A nanobody against a DUF3892 protein from Algoriphagus

The target was a DUF3892 domain-containing protein from Algoriphagus, or possibly one domain of it. The binder was a 125-residue nanobody, numbered here sequentially rather than by an antibody scheme.

Target sequence: MTRLRILCCKKFQDSEQKIEITQVGGVNARGEKWAISTKDAVHGIQNGDYEFYIVHEFQELEVLVSEDPEKHLFARGLGYLHNLLEDLPDCP

Starting nanobody: QVQLQESGGGLVQPGGSLRLSCAASGFTSSIKNRGWFRQAPGKEREFVAASFRLMDVTNYADSVKGRFTISTDNAKNTVYLQMNSLNSGDTAVYYCAADVKSDHLRYRPSDYDYWGQGTQVTVSS

The site included a strand surface bearing target L4, W34, I36 and F52, with Y50 on a loop. More polar stretches lay around target N28, R30 and E32, and around D40, H43 and D49. The nanobody met this site with CDR2 residues 53 to 57 and CDR3 residues 103, 104, 105 and 107.

Every structure and every change in binding described here came from computation, not measurement. Each mutant was made from, and compared with, the best design so far, called the baseline.

1. The swap M55I replaced a CDR2 methionine that lay against target L4, W34, I36, Y50 and F52. It was predicted to be strongly deleterious. No reliable bound pose emerged. Isoleucine is also hydrophobic, but it is shorter and branches next to the backbone, so this patch probably needed methionine's reach and flexibility.

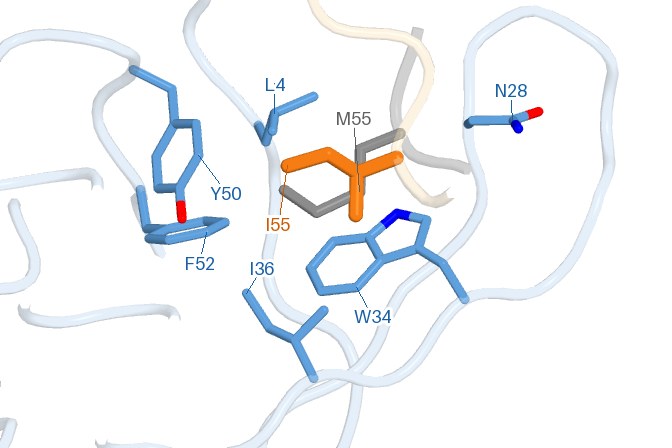
M55I, with the old side chain in gray, the new one in orange, and target L4, N28, W34, I36, Y50 and F52 in blue. These views use one predicted model apiece and draw its polar contacts as dashes; the text goes by what most predictions agree on, which may be fewer bonds.

2. Y107G removed a CDR3 tyrosine that hydrogen-bonded to and rested on target D49. The result was a predicted loss. Glycine held no lasting contact and the pose moved, bringing binder L54 against target E32 and binder V57 against target T2. The tyrosine may have helped fix the nanobody's orientation.

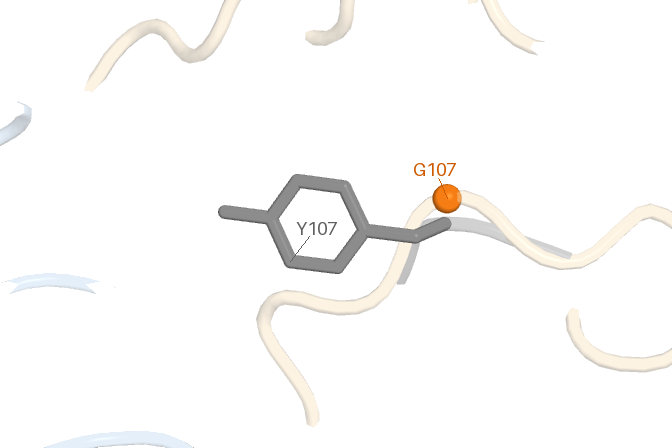
Y107G, with the old binder laid onto the new pose and no target residue near enough to draw.

3. Binder L54, which touched target W34 and made a backbone hydrogen bond to target N28, was changed in L54H. This was predicted to weaken binding. Histidine still met W34 but bonded to the backbone of target A35 instead of N28, and binder R53 lost its backbone bond to target R30. The polar ring seemingly drew CDR2 out of its earlier alignment.

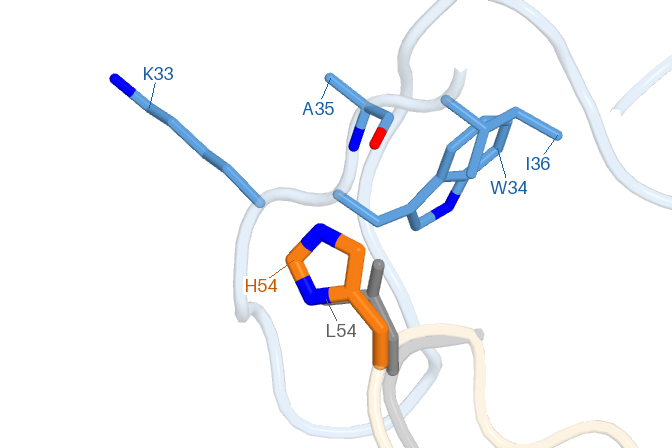
L54H beside target K33, W34, A35 and I36.

4. This mutant combined R34M, at a CDR1 arginine with no stable target contact, and L54I, at the leucine touching target N28 and W34. The pair was predicted to be beneficial and became the baseline. Binder I54 kept both contacts and also lay against target E32, while binder M34 stayed off the target. A closer fit at position 54 is plausible, but neither swap was tried alone, so neither can take the credit.

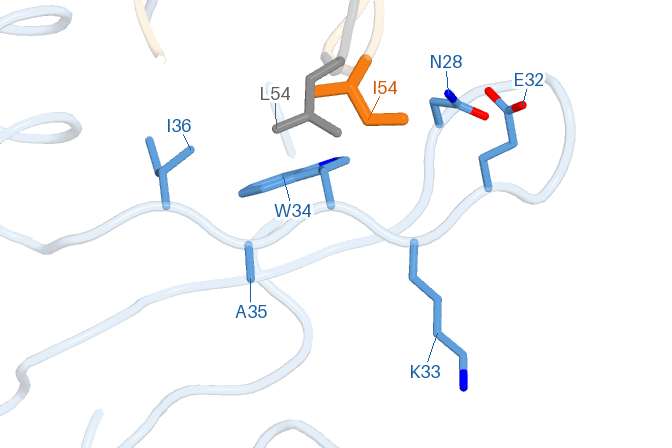
L54I among target N28, E32, K33, W34, A35 and I36.

5. R53Y replaced a CDR2 arginine that now formed a salt bridge with target E32. Its backbone bonded to target R30, but its positive charge also sat near that of R30. A gain was predicted, and the swap was carried forward. Tyrosine kept the backbone bond, and it hydrogen-bonded to and lay against both R30 and E32. A neutral ring with a hydroxyl could probably engage these opposite charges without repelling either.

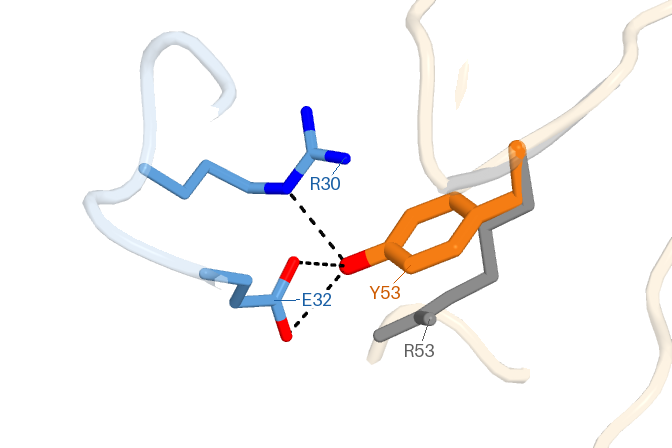
R53Y with target R30 and E32.

6. I54N altered the isoleucine that bonded through its backbone to target N28 and contacted target E32 and W34. A large loss was predicted, and no dependable pose was found. As with histidine, a polar side chain probably made a poor partner for the tryptophan's nonpolar face. The baseline stood.

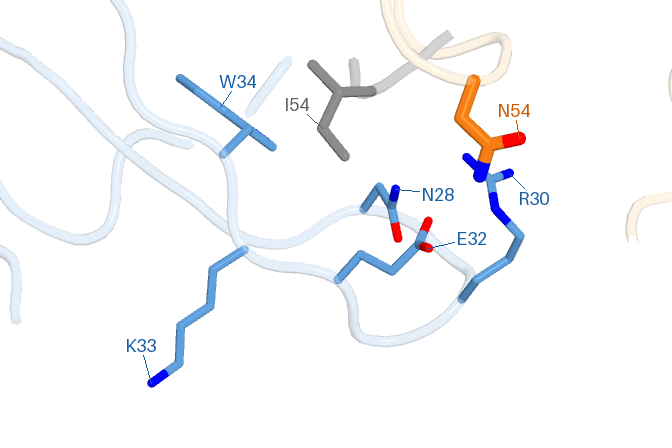
I54N laid onto the earlier design's pose, with target N28, R30, E32, K33 and W34.

7. V57W and H104Q were made together. Binder V57 rested on target D49 and Y50, while binder H104 hydrogen-bonded to target D40 and leaned on target H43. The mutant was predicted to be strongly deleterious. It had no trustworthy pose. Tryptophan may have been too bulky for the valine's place, though this mutant alone could not separate the two swaps.

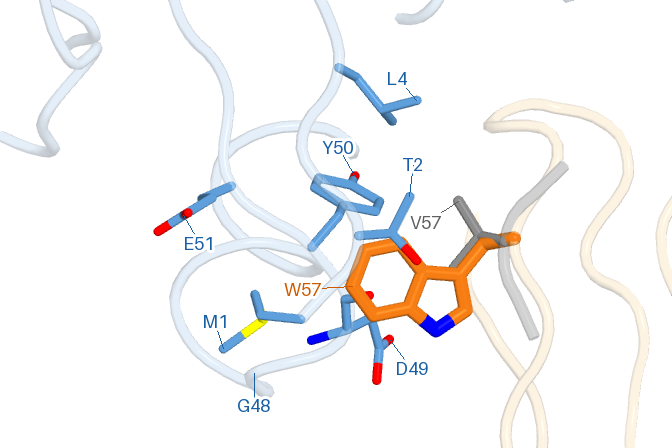
V57W laid onto the earlier design's pose, near target T2, L4, D49 and Y50.

8. D56G took away the CDR2 aspartate that formed a salt bridge with target R30. Binding was predicted to weaken. Glycine only grazed target T2, and a new contact between binder F52 and target I36 did not compensate. The missing charge pair was the likely cause, perhaps along with a looser loop.

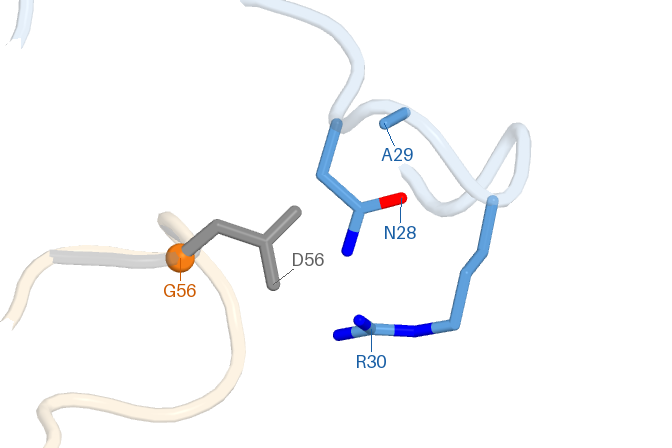
D56G near target N28, A29 and R30.

9. Y107F removed just the hydroxyl from the tyrosine that bonded to and lay on target D49. The predicted loss was large. The ring stayed on D49 without the hydrogen bond, and binder Y53 lost its side-chain bonds to target R30 and E32, along with its packing on E32. A ring beside a carboxylate probably needs a donor, although the local change did not explain the distant losses.

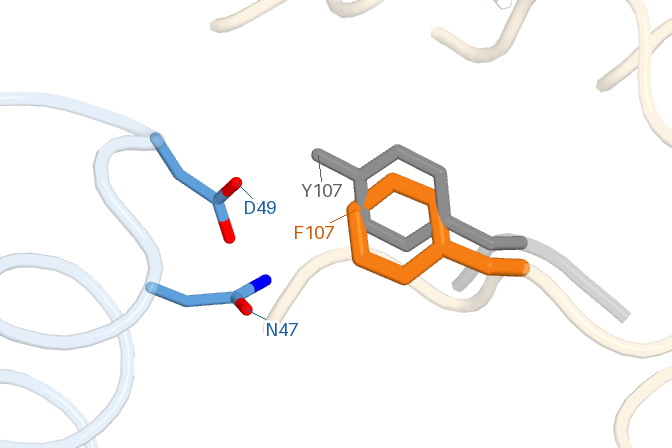
Y107F with target N47 and D49.

10. Y107N put a short polar side chain in place of that tyrosine, the partner of target D49. This was predicted to be deleterious. Asparagine made no persistent target contact. It can donate hydrogen bonds, but it probably could not reach far enough.

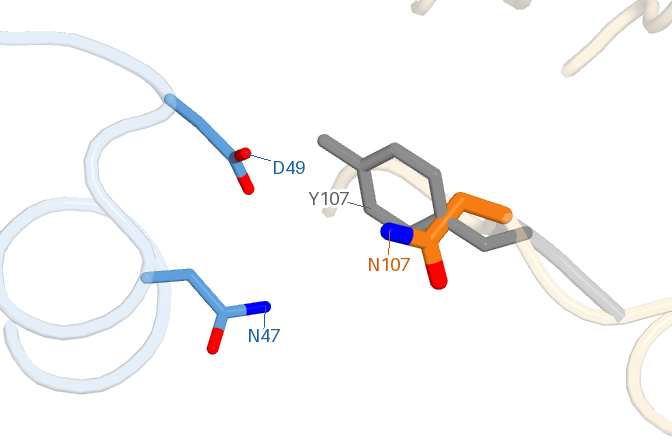
Y107N with target N47 and D49.

11. Y53E exchanged the tyrosine engaging target R30 and E32 for an acid. The outcome was a predicted loss. Only the backbone bond to R30 remained. Glutamate might have paired with R30, but no salt bridge appeared, and it lacked the ring's broad surface and may have been repelled by E32.

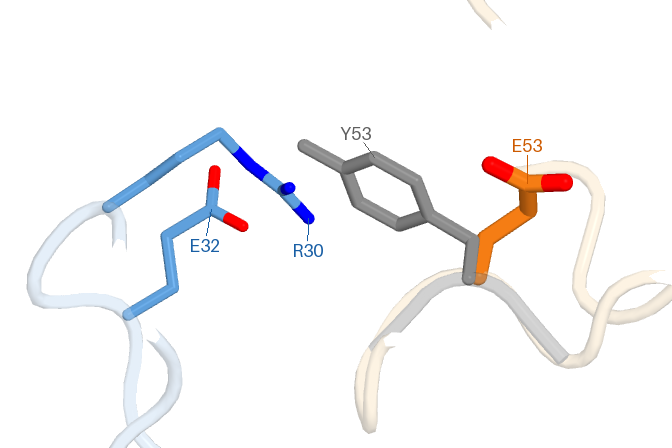
Y53E with target R30 and E32.

12. D56F replaced the aspartate paired with target R30 by an aromatic residue. It was predicted to weaken binding greatly. Phenylalanine lay against target N28 and R30, and binder Y53 lost all contact with R30. Binder V57 picked up target T2 and L4, and binder T72 made a backbone bond to R30. Together with D56G, this suggested that packing could not stand in for the charge pair.

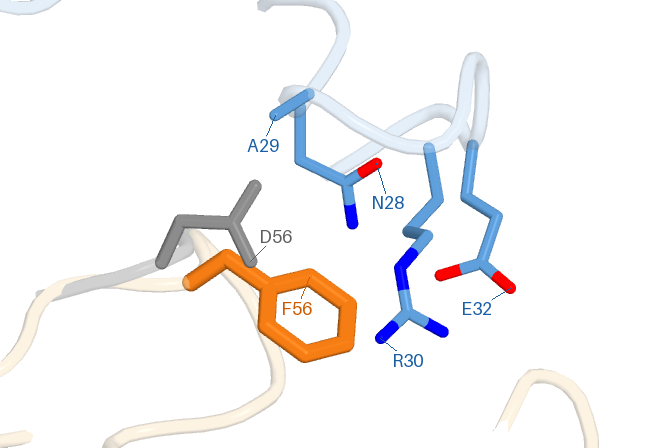
D56F among target N28, A29, R30 and E32.

13. This mutant paired Y53N, at the tyrosine bonded to target R30 and E32, with L105Y, at a CDR3 leucine resting on target D49. A large loss was predicted. Binder N53 kept only the backbone bond to R30, and binder Y105 scarcely reached D49. Among other shifts, binder V57 left D49 and binder D103 lost its packing on target I36 and D40. Both loops appeared disturbed, and either swap could have been responsible.

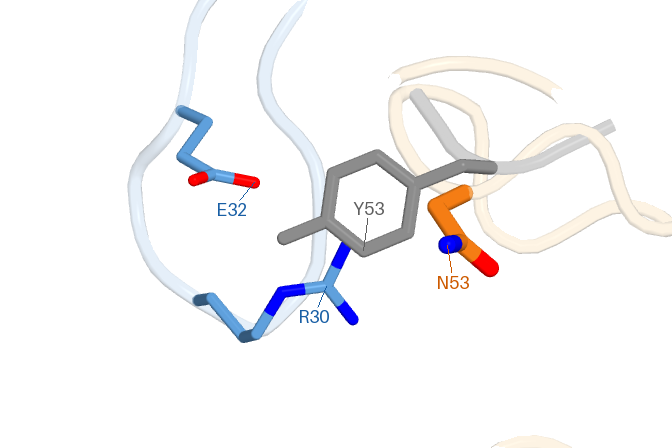
Y53N with target R30 and E32.

14. Y53L and I54L changed two neighbours, the tyrosine on target R30 and E32 and the isoleucine on target N28, E32 and W34. Together they were predicted to be deleterious. Binder L53 only brushed N28, while binder L54 kept N28 and W34 but not E32. Leucine cannot make tyrosine's side-chain hydrogen bonds, which may have mattered, but the two effects were not separated.

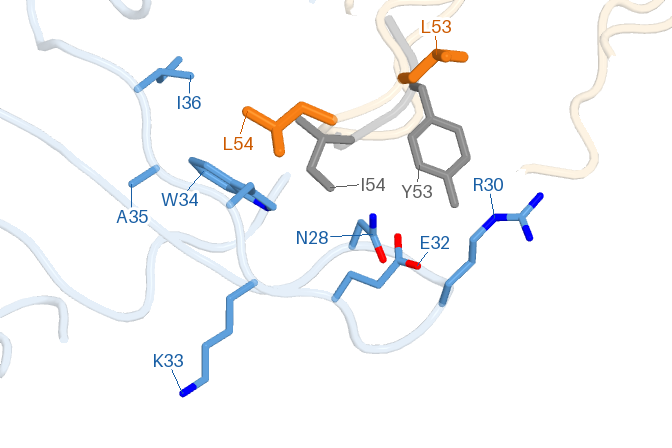
Y53L and I54L with target N28, R30, E32, K33, W34, A35 and I36.

15. H104Q was made alone, at the histidine that bonded to target D40 and touched target H43. It was predicted to strengthen binding, and this mutant became the baseline. Glutamine hydrogen-bonded to and lay against both helix residues, probably because its flexible amide can donate and accept at once. The result pointed to V57W as the trouble in mutant 7.

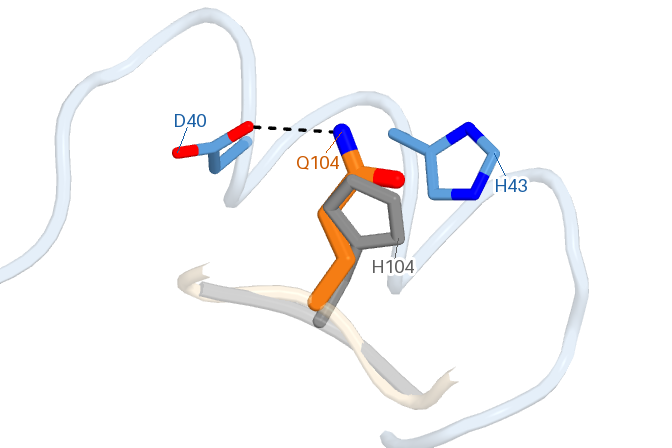
H104Q with target D40 and H43.

16. L105T shortened the leucine lying against target D49. A loss was predicted. Threonine hardly met D49, and a new bond from binder D56 to the backbone of target A29 did not offset this. Leucine's longer nonpolar side chain probably covered the spot better.

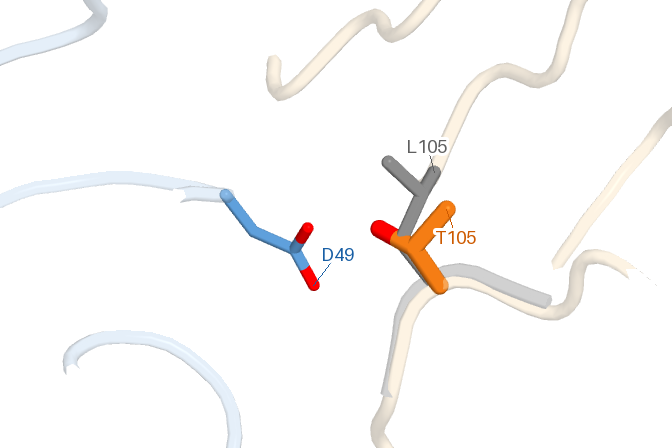
L105T beside target D49.

17. Y107P put proline in place of the tyrosine bonded to target D49. This was predicted to be strongly deleterious. Proline had no stable target contact, and although binder N59 now bonded to D49, binder Q104 lost its bond to target D40. Binder Y53 and D103 also lost packing on target E32 and I36, respectively. Beyond removing the tyrosine's contacts, proline may have distorted CDR3.

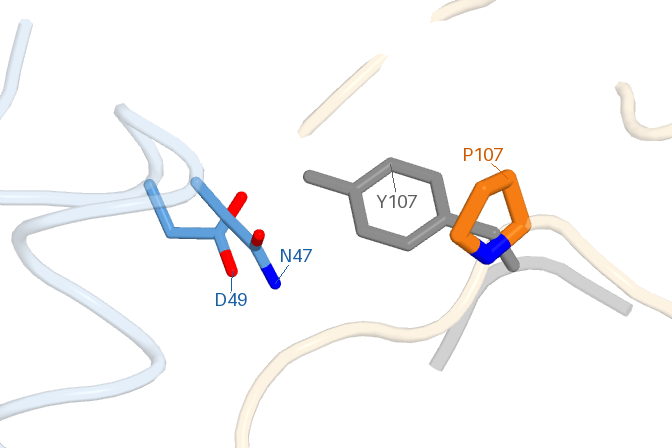
Y107P with target N47 and D49.

18. I54M and L105F changed the isoleucine on target N28, E32 and W34 and the leucine on target D49. Binding was predicted to weaken sharply. Binder M54 retained the backbone bond to N28 but lost E32 and W34, while binder F105 still lay on D49. Binder V57 moved from D49 to target T2, and binder D103 left target I36. Lost packing at position 54 offered one explanation, but L105F could also have contributed.

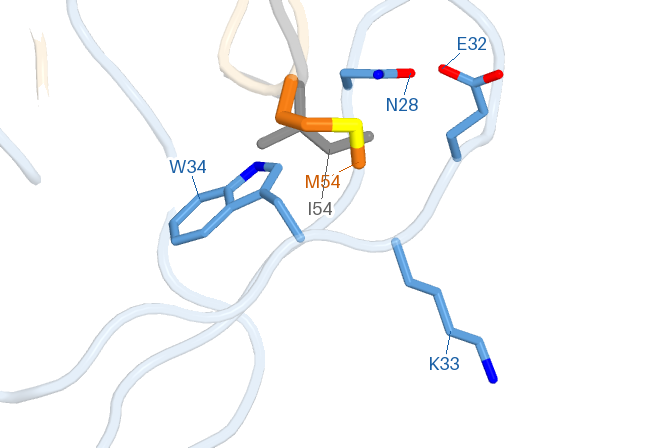
I54M with target N28, E32, K33 and W34.

The best design overall was mutant 15, carrying R34M, R53Y, L54I and H104Q. It was predicted to bind far better than the starting nanobody, and its interface was modelled with confidence.

Final nanobody: QVQLQESGGGLVQPGGSLRLSCAASGFTSSIKNMGWFRQAPGKEREFVAASFYIMDVTNYADSVKGRFTISTDNAKNTVYLQMNSLNSGDTAVYYCAADVKSDQLRYRPSDYDYWGQGTQVTVSS

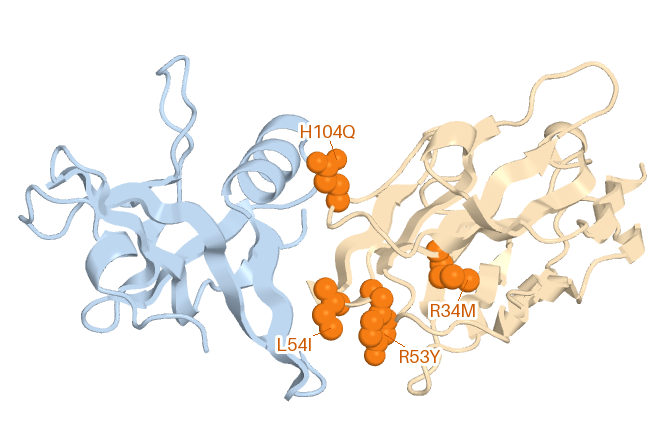
The whole final complex, with the target in pale blue, the binder in pale orange and the side chains that differ from the start as orange spheres.

For this target, the predictions favored a hydrophobic CDR2 centre with well-matched polar contacts around it. Binder position 55 suited a long, flexible methionine across target L4, W34, I36, Y50 and F52, and position 54 a branched nonpolar residue against W34. Position 53 did best with tyrosine spanning target R30 and E32, and position 56 with aspartate paired to R30. In CDR3, the models preferred glutamine at 104 for target D40 and H43, and leucine at 105 and tyrosine at 107 for target D49.

The predictions argued against isoleucine at binder position 55, polar side chains at 54, an acid at 53, loss of the acid at 56 and, by inference, great bulk at 57. They also disfavored threonine at 105 and every replacement tried at 107, where both tyrosine's reach and its hydroxyl seemed to matter.